# Side-chain edits in a minibinder against molybdopterin-guanine dinucleotide biosynthesis protein B

Target, bacterial molybdopterin-guanine dinucleotide biosynthesis protein B: MLTVTPPLLGFCAYSGTGKTTLLTRLIPVLNRNGLKIGLVKHAHHQFDIDQPGKDSYELRKAGACEMMVASAKRWALVHESPEKKYDPSLEELLPHLSLSELSLVLVEGFKHEPLEKIELHRPSMGKPLLYPNDSSIIALATDLPPSEKMQLPILDLNDINEIADFIKQRYLKH

Starting binder, 66 residues: SDKEERLLFYSQVLQEVENMKKKRPKGQSSIIKIVLNDNDDDSAEFLQELFDLFDEDDYVVIQFEN

Backbone model:
């Protein structure tokens, strides 16, 4: 497992299960509970890649771009820089966050990285469960719990507060 | 009103992110870092729209300040 402070939590699911939708609903709930959240998102694997660098379409040396949007009560800073490395690791991306100021980092993507993950599962999609072959999966969030007893916590995929409470209990230890 | 200011702010952030992406060559990977000082209870729709702007060429790191 990656050893960093703060803790990292991944989310894994087959395409179409609702991973991004879950994150958009979860983040405000965690923030309302006073957690300082970081997010690392990687949209990868539109197709299988045997040669690093081919997906970059001839990497160009573009300069960094930065802008700020500010109002009386709020602001956003956006910084964009070219990524020279094909498929950077989670370890290479994390330093872009101010980790010492965060309570938790949520990770979307990076399915092969050694971090704790919640699996999202909808049995109606007909896909097999991931957790039997991935010991980093610590809980299953599903819309139809299996009838047999499972060796890991089962969460209701449609109950965002239950999922948030599980996360708080797991990572906000007394 | 605070609601009107918040919605205008969200619209501006979305527009600027979209403008930055439009200027990128297609297929070029980039790291997009966003630091956001706002965590209103109504932010889920904004976050969904923001995430929808990103694609498989983006490595996104977002930090929420409270």
């Amino acid at each position: 497992m990656l050893t960093v402070t703060p803790p990292l939590l991944g989310f894994c699911a087959y395409s179409g299960t609702g991973k991004t939708t879950l994150l958009t609903r979860l983040i405000p709930v965690l923030n309302r509970n006073g957690l300082k959240i970081g997010l690392v998102k990687h949209a990868h694997h539109q197709f299988d890649i045997d040669q690093p660098g081919k997906d970059s379409y001839e990497l160009r040396k573009a300069g960094a771009c930065e802008m700020m949007v500010a109002s009386a009560k709020r602001w956003a800073l956006v910084h964009e820089s070219p990524e020279k490395k094909y498929d950077p690791s989670l370890e290479e991306l994390l330093p872009h966050l101010s980790l010492s100021e965060l309570s938790l980092v949520l990770v979307e993507g990076f399915k092969h990285e050694p971090l704790e993950k919640i699996e999202l599962h909808r049995p109606s999609m007909g896909k097999p469960l991931l957790y039997p072959n991935d010991s980093s999966i610590i809980a299953l969030a599903t819309d139809l719990p299996p009838s047999e007893k499972m060796q890991l916590p089962i969460l209701d995929l449609n109950d965002i507060n239950e999922i948030a409470d599980f996360i708080k209990q797991r990572y906000l230890k007394h | 009103s605070d609601k009107e200011e918040r919605l205008l702010f969200y619209s501006q952030v979305l527009q600027e992110v979209e403008n930055m992406k439009k200027k990128r060559p297609k297929g070029q990977s980039s790291i997009i870092k966003i630091v956001l000082n706002d965590n209103d209870d109504d932010s889920a729709e904004f976050l969904q729209e923001l995430f929808d702007l990103f694609d498989e060429d983006d490595y996104v790191v977002i930090q929420f300040e409270n």

The site centred on two target strands. Binder strand 1 paired with the target backbone from W75 to E83, and binder strand 2 paired with it from I37 to K41. Binder helix 1 lay across target M67, V69, R74, A76 and V78, while helix 2 rested against the target helix carrying T20, T24, I27 and P28.

All structures were computed, so every effect on binding is a prediction and not a measurement. Each step was made from, and compared with, the best design so far, called the reference.

## Step 1. S29Y+D40Y+V61F

Owing to S29Y+D40Y+V61F, the complex was predicted to weaken greatly. Binder S29 had paired with target E83, loop residue D40 had only grazed the target, and V61 had nestled among target V40, H96 and L97. The variant could not be placed reliably, so its contacts were unknown. Crowding by phenylalanine at position 61 was plausible but could not be separated from the effects of the tyrosines.

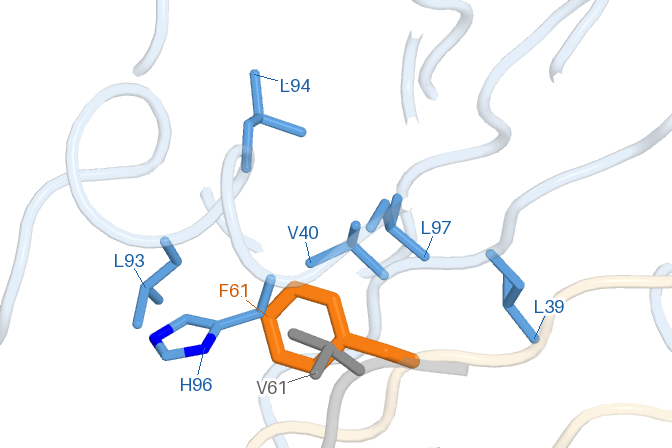
V61F near target V40, H96 and L97, with the old side chain gray, the new one orange and target residues blue. These views use one predicted model apiece and draw its polar contacts as dashes; some don't hold up in repeat predictions, and the text doesn't count them.

## Step 2. I32W

In this binder, I32W boosted predicted binding. The isoleucine on strand 1 had hardly reached target V78, H79 and E80, whereas tryptophan lay against V78 and E80. The broad indole probably covered surface that the smaller side chain left open. Although binder R24 lost its salt bridge to target E80, this design became the reference.

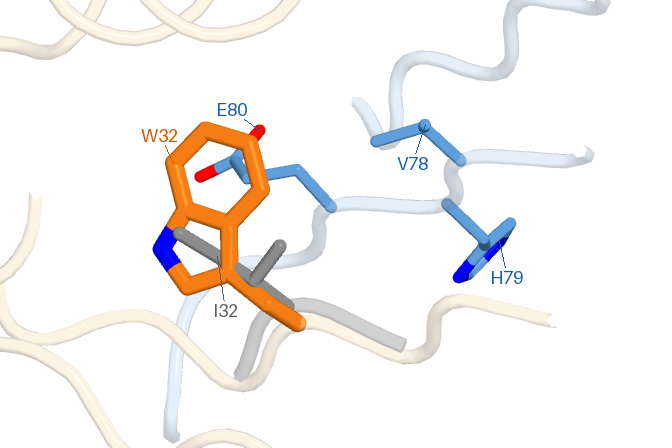
I32W beside target V78, H79 and E80.

## Step 3. W32Q+L36Q+N37H

With W32Q+L36Q+N37H, the complex was expected to form far less readily. On strand 1, W32 had covered target V78 and E80, L36 had touched target A76, and N37 had paired with target W75. No dependable bound arrangement emerged. Putting polar glutamines in place of hydrophobic side chains may have undermined the strand's packing, though no edit was isolated.

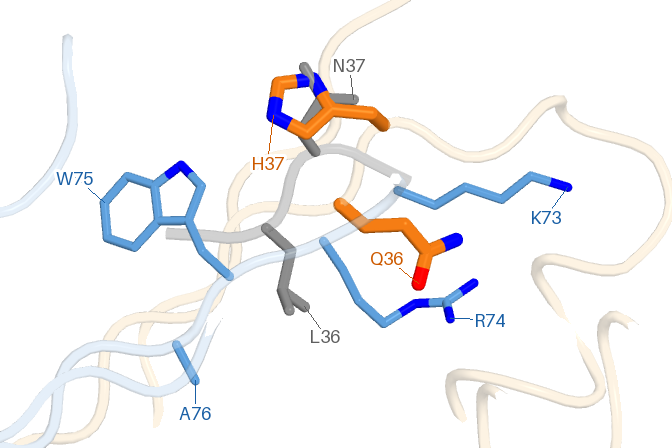
N37H and L36Q near target R74, W75 and A76.

## Step 4. F51A+Q63M+F64D

F51A+Q63M+F64D sharply weakened modelled binding, and the binder shifted position. On helix 2, F51 had spanned target T20, T24, L39 and K41, of which alanine reached only K41. On strand 2, M63 met target L97 but lacked the glutamine's hydrogen bond to target S98. D64 lost both the packing against target I27 and I37 and the backbone pairing with I37. Removing aromatic rings from largely nonpolar surface was a likely cause.

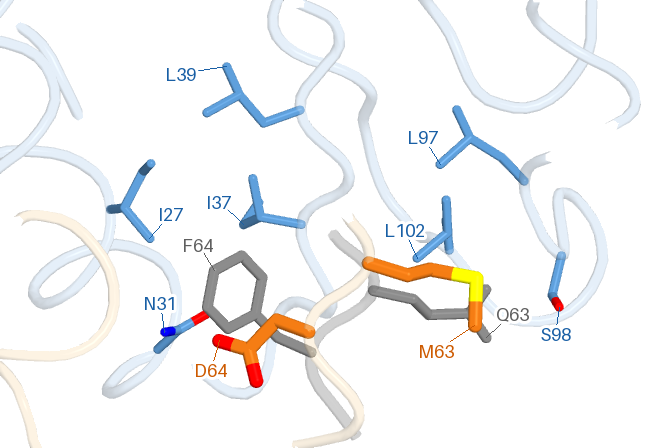
Q63M and F64D with target I27, I37, L97 and S98.

## Step 5. E5R+V35I+D58I

The binder with E5R+V35I+D58I was predicted to bind much less avidly than the reference. On helix 1, E5 had hydrogen-bonded to target S71 and A72 and formed a salt bridge with target R74. Arginine lost these interactions and brought a like charge near R74. Binder I35 added packing against target L77, and binder I58 paired with the backbone of target A43, but these gains apparently did not compensate.

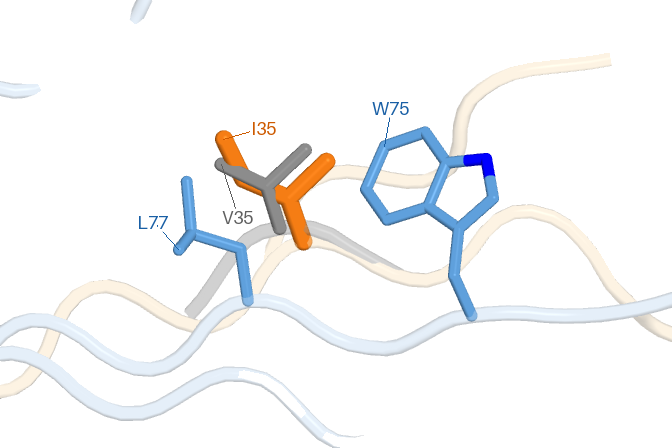
V35I beside target W75 and L77.

## Step 6. V35I

With V35I alone, the modelled complex stayed about as stable as before. This strand 1 residue kept its contact with target W75 and its backbone pairing with target L77, and now also leaned on L77. The edit was not kept here. Its neutrality suggested that the loss in step 5 involved E5R, D58I or both.

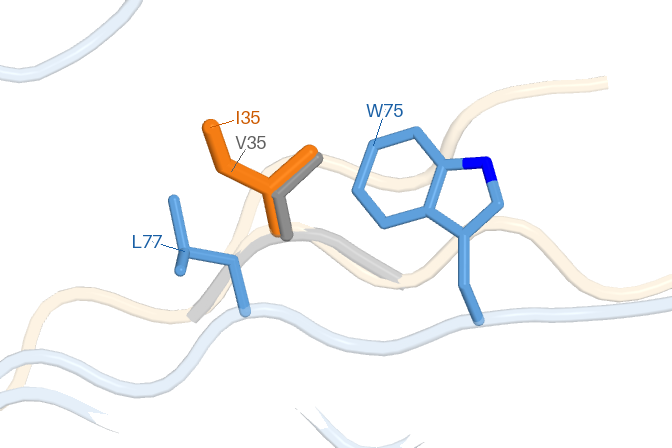
V35I with target W75 and L77.

## Step 7. P25R+V35Y+F64M

In this binder, P25R+V35Y+F64M greatly reduced predicted binding. Loop position 25 lost contact with target R60, and the backbone of binder Y35 paired with target W75 instead of L77. Binder M64 still touched target I27 and gained a backbone hydrogen bond to target N31, but no longer packed against target I37. Either the altered strand pairing or the missing ring could have contributed.

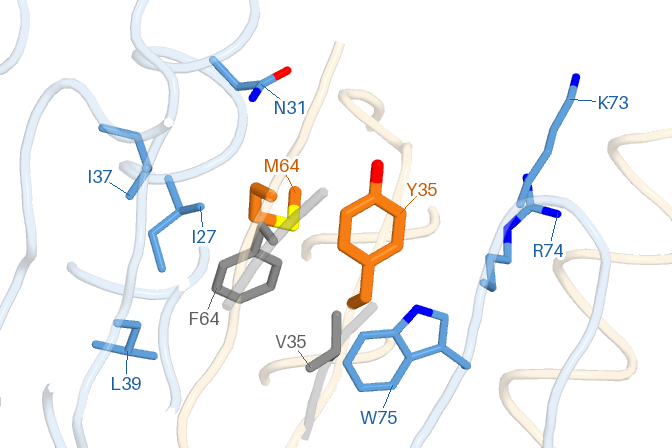
F64M and V35Y with target I27, N31, I37 and W75.

## Step 8. Q12L

After Q12L, the complex was expected to form less readily. Both side chains at this helix 1 position rested on target V69, so the more hydrophobic leucine found no new partner. The local contacts did not explain the decline, although binder E5 lost its salt bridge to target R74.

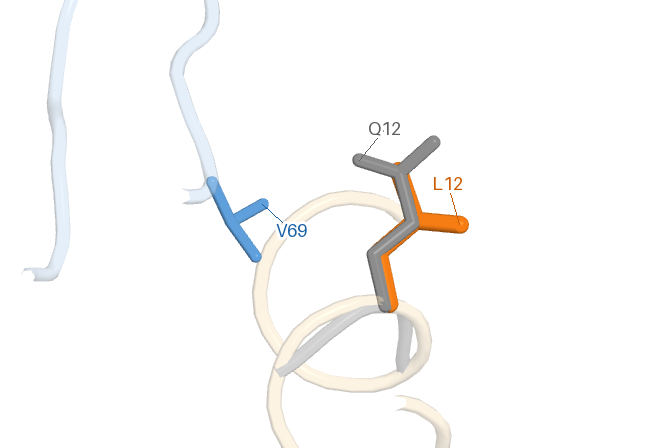
Q12L beside target V69.

## Step 9. F64Y

F64Y strongly weakened computed binding. Tyrosine on strand 2 preserved the contact with target I27 and the backbone pairing with target I37, but lost the packing against I37. Its hydroxyl was probably a poor fit for this nonpolar patch. The same packing had been lost with aspartate and methionine, suggesting a specific preference for phenylalanine.

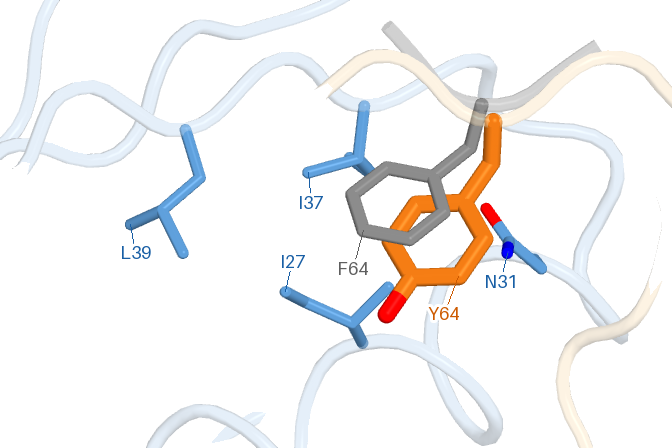
F64Y among target I27, N31, I37 and L39.

## Step 10. L47N

The binder with L47N was predicted to bind less avidly than the reference. Leucine on helix 2 had covered target T24, I27 and P28. Asparagine kept only T24, adding a hydrogen bond to its backbone. That polar bond seemed a poor exchange for the hydrophobic contact.

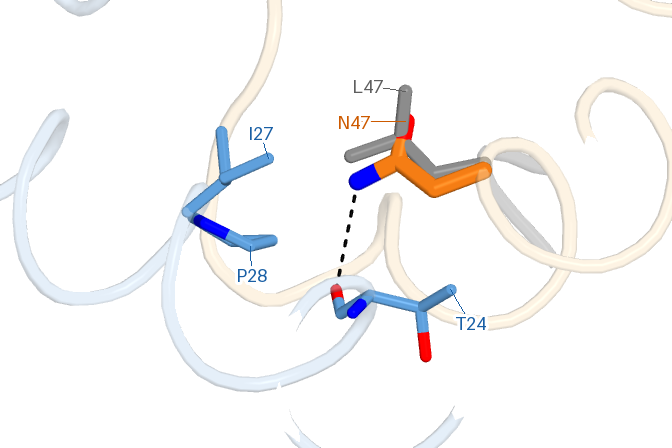
L47N facing target T24, I27 and P28.

## Step 11. A44G

Following A44G, the predicted strength of the complex was essentially unchanged. Alanine on helix 2 had touched target R25, while glycine only skimmed target T24 and P28. The methyl group therefore appeared to contribute little, and the reference was retained.

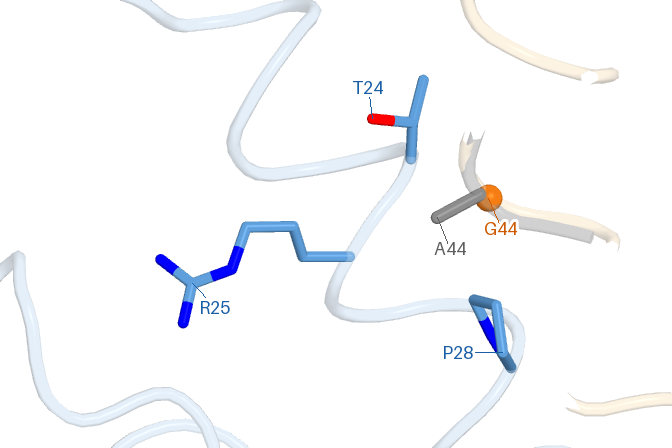
A44G near target T24, R25 and P28.

## Step 12. I31Y+V35M+Q48Y

In this binder, I31Y+V35M+Q48Y reduced modelled binding. On strand 1, Y31 reached target H79 and hydrogen-bonded to target H96 but gave up target E83 and L93, while M35 added packing against target L77. On helix 2, Y48 lay against target T21 and T24 without the glutamine's hydrogen bond to T21. The lost interactions may have outweighed the new ones, but no single edit could be blamed.

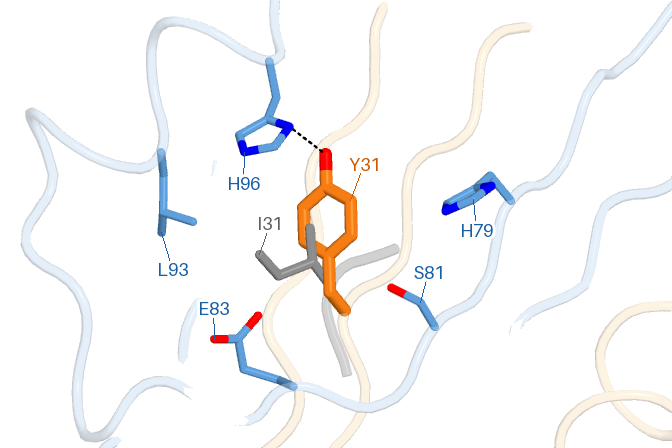
I31Y among target H79, E83, L93 and H96.

## Step 13. Q48A

Once the binder carried Q48A, the complex was expected to form far less readily. Glutamine had hydrogen-bonded to target T21 and rested on target T24, whereas alanine scarcely reached T24. Neighbouring binder L47 also lost contact with target P28. A long polar side chain at position 48 probably helped seat helix 2.

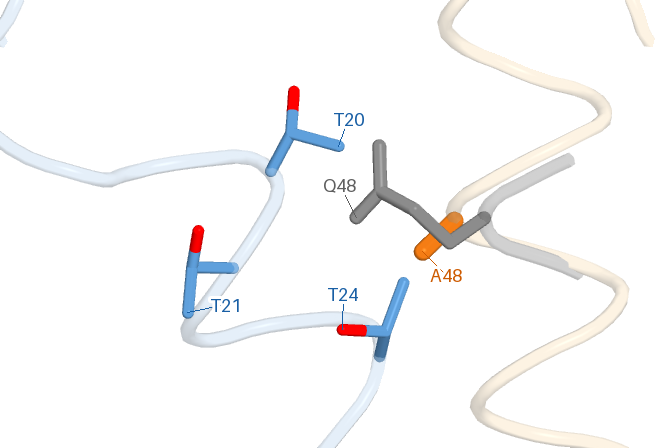
Q48A facing target T20, T21 and T24.

## Step 14. F9M

F9M markedly weakened predicted binding. Phenylalanine on helix 1 had lain across target V69, R74, W75 and A76, and methionine kept all but A76. The size of the loss suggested that a rigid, flat ring covered this sheet surface better than a flexible chain, even a hydrophobic one.

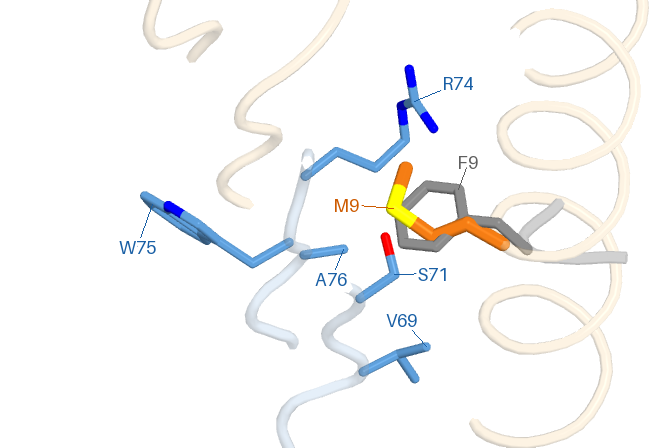
F9M with target V69, R74, W75 and A76.

## Step 15. I62M

The binder with I62M was predicted to bind more avidly than the reference, and replaced it. Both residues paired with and packed against target L39, so the direct contacts did not explain the gain. Unbranched methionine may have let strand 2 settle differently, since adjacent binder Q63 moved its packing from target L102 to L97 and S98.

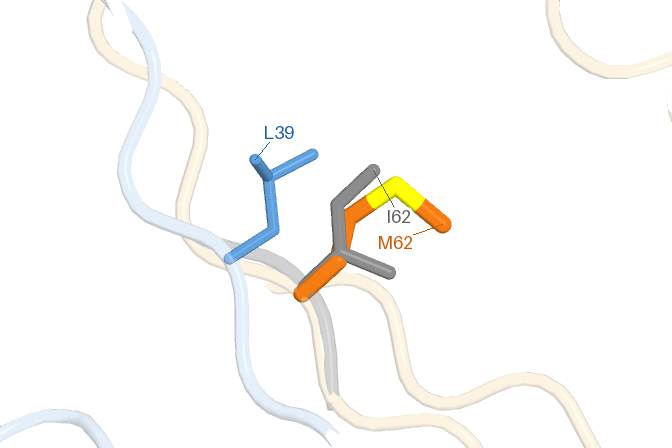
I62M beside target L39.

## Step 16. S29T

With S29T, the computed complex remained about as strong as the reference, which now carried I32W+I62M. At the start of strand 1, threonine reproduced the serine's backbone pairing and packing with target E83. Its extra methyl group found no new partner, and the edit was not kept here.

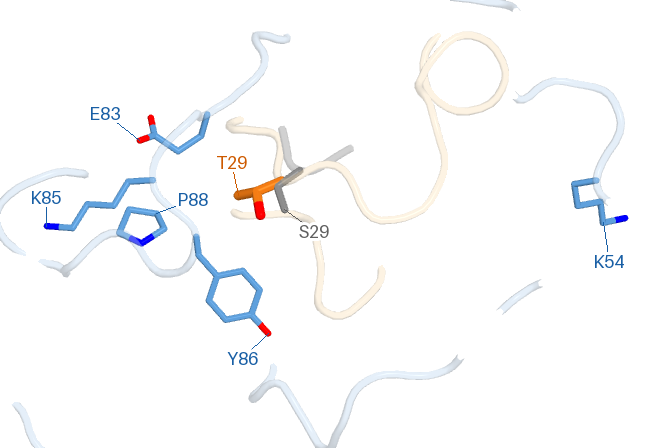
S29T near target E83, Y86 and P88.

## Step 17. K23W

In this binder, K23W reduced predicted binding. Lysine at the end of helix 1 had made no lasting contact with the target, whereas tryptophan reached target Y57 and R60. Elsewhere, new hydrogen bonds formed, but those from binder E5 to target A72 and from binder E56 to target H42 disappeared. Bulk at the rim may have disturbed the fit, though the contacts gave no clear cause.

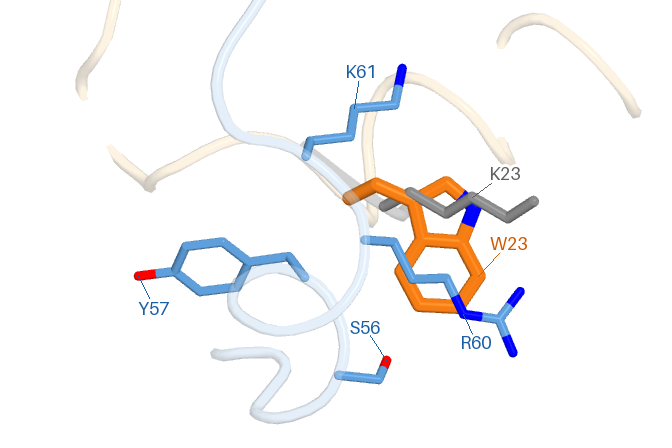
K23W near target Y57 and R60.

## Step 18. S29T+V35I+D40S

With S29T+V35I+D40S, the complex was expected to form more readily, and this design became the reference. Binder T29 remained paired with target E83, hydrogen-bonded to the backbone of target Y86, and packed against Y86 and P88. Binder I35 added packing against target L77, while loop residue S40 lacked the aspartate's hydrogen bond to target N31. S29T and V35I had each been neutral alone, the latter on an earlier reference. Because D40S was never tried alone, the gain could have come from it or from the combination.

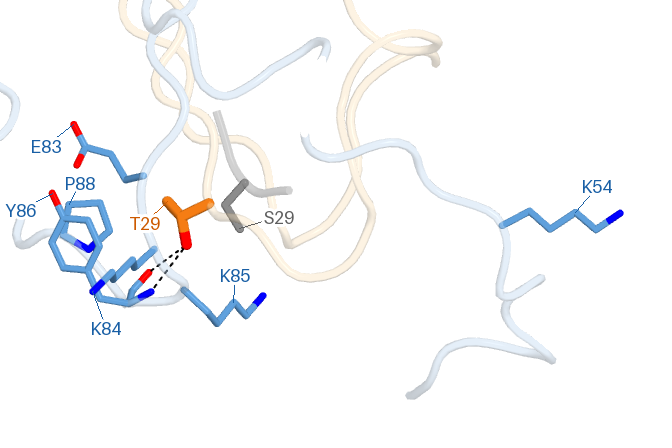
S29T with target E83, K85, Y86 and P88.

## Step 19. D55A

D55A weakened modelled binding and was not kept. This loop aspartate had only brushed target A43 and H45, and alanine just skirted A43, so local contacts explained little. Binder T29 lost its interactions with target Y86 and P88, suggesting an indirect effect.

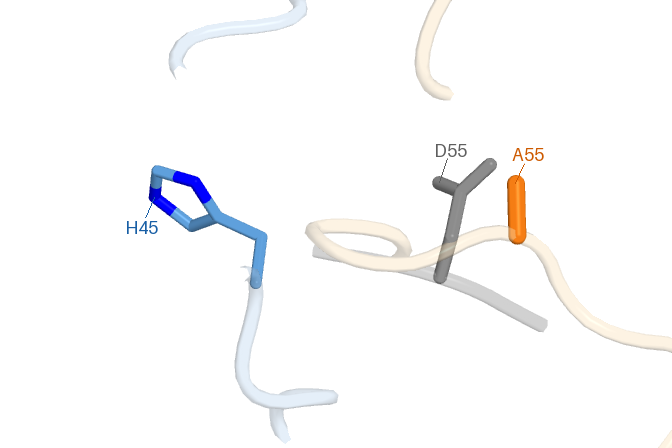
D55A near target H45.

## The final design and the target's preferences

The best design was that of step 18: SDKEERLLFYSQVLQEVENMKKKRPKGQTSIWKIILNDNSDDSAEFLQELFDLFDEDDYVVMQFEN

It carried S29T+I32W+V35I+D40S+I62M, had a confidently modelled interface, and was predicted to bind far better than the starting binder.

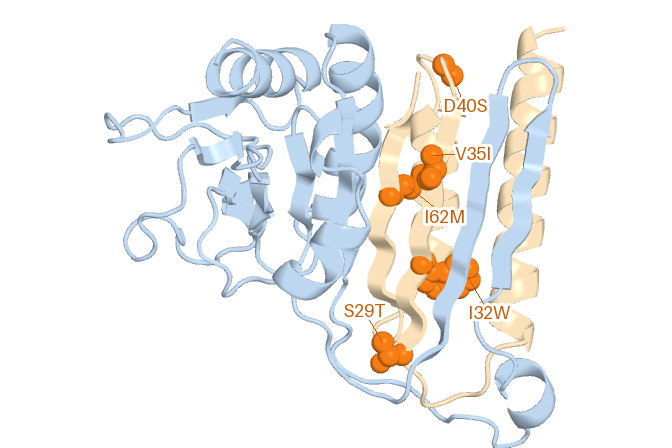
The whole final complex, with the target pale blue, the binder pale orange and side chains that differ from the start as orange spheres.

The predictions favored a binder that paired with both target strands and covered the adjoining nonpolar surface with well-fitted side chains. Phenylalanine was preferred at binder position 9, over target V69 and A76, and at position 64, against target I27 and I37. Tryptophan suited position 32, over target V78 and E80, and methionine suited position 62, at target L39. Helix 2 did best with leucine at 47 and with glutamine at 48, within hydrogen-bonding reach of target T21.

Evidence from combined edits, which was less certain, supported an acidic residue at binder position 5 near target R74, an aromatic ring at 51, and aliphatic residues at 31 and 61. Binder T29, I35 and S40 were favored as a set.

The predictions disfavored shortening the helix 2 anchors, making hydrophobic anchors polar, and even modest substitutions at binder F9 or F64. They also argued against removing the loop aspartate at 55 or adding hydrophobicity indiscriminately, as at 12 and 23. Extra contact was not enough by itself, and each side chain appeared to need the shape and polarity of the patch it faced.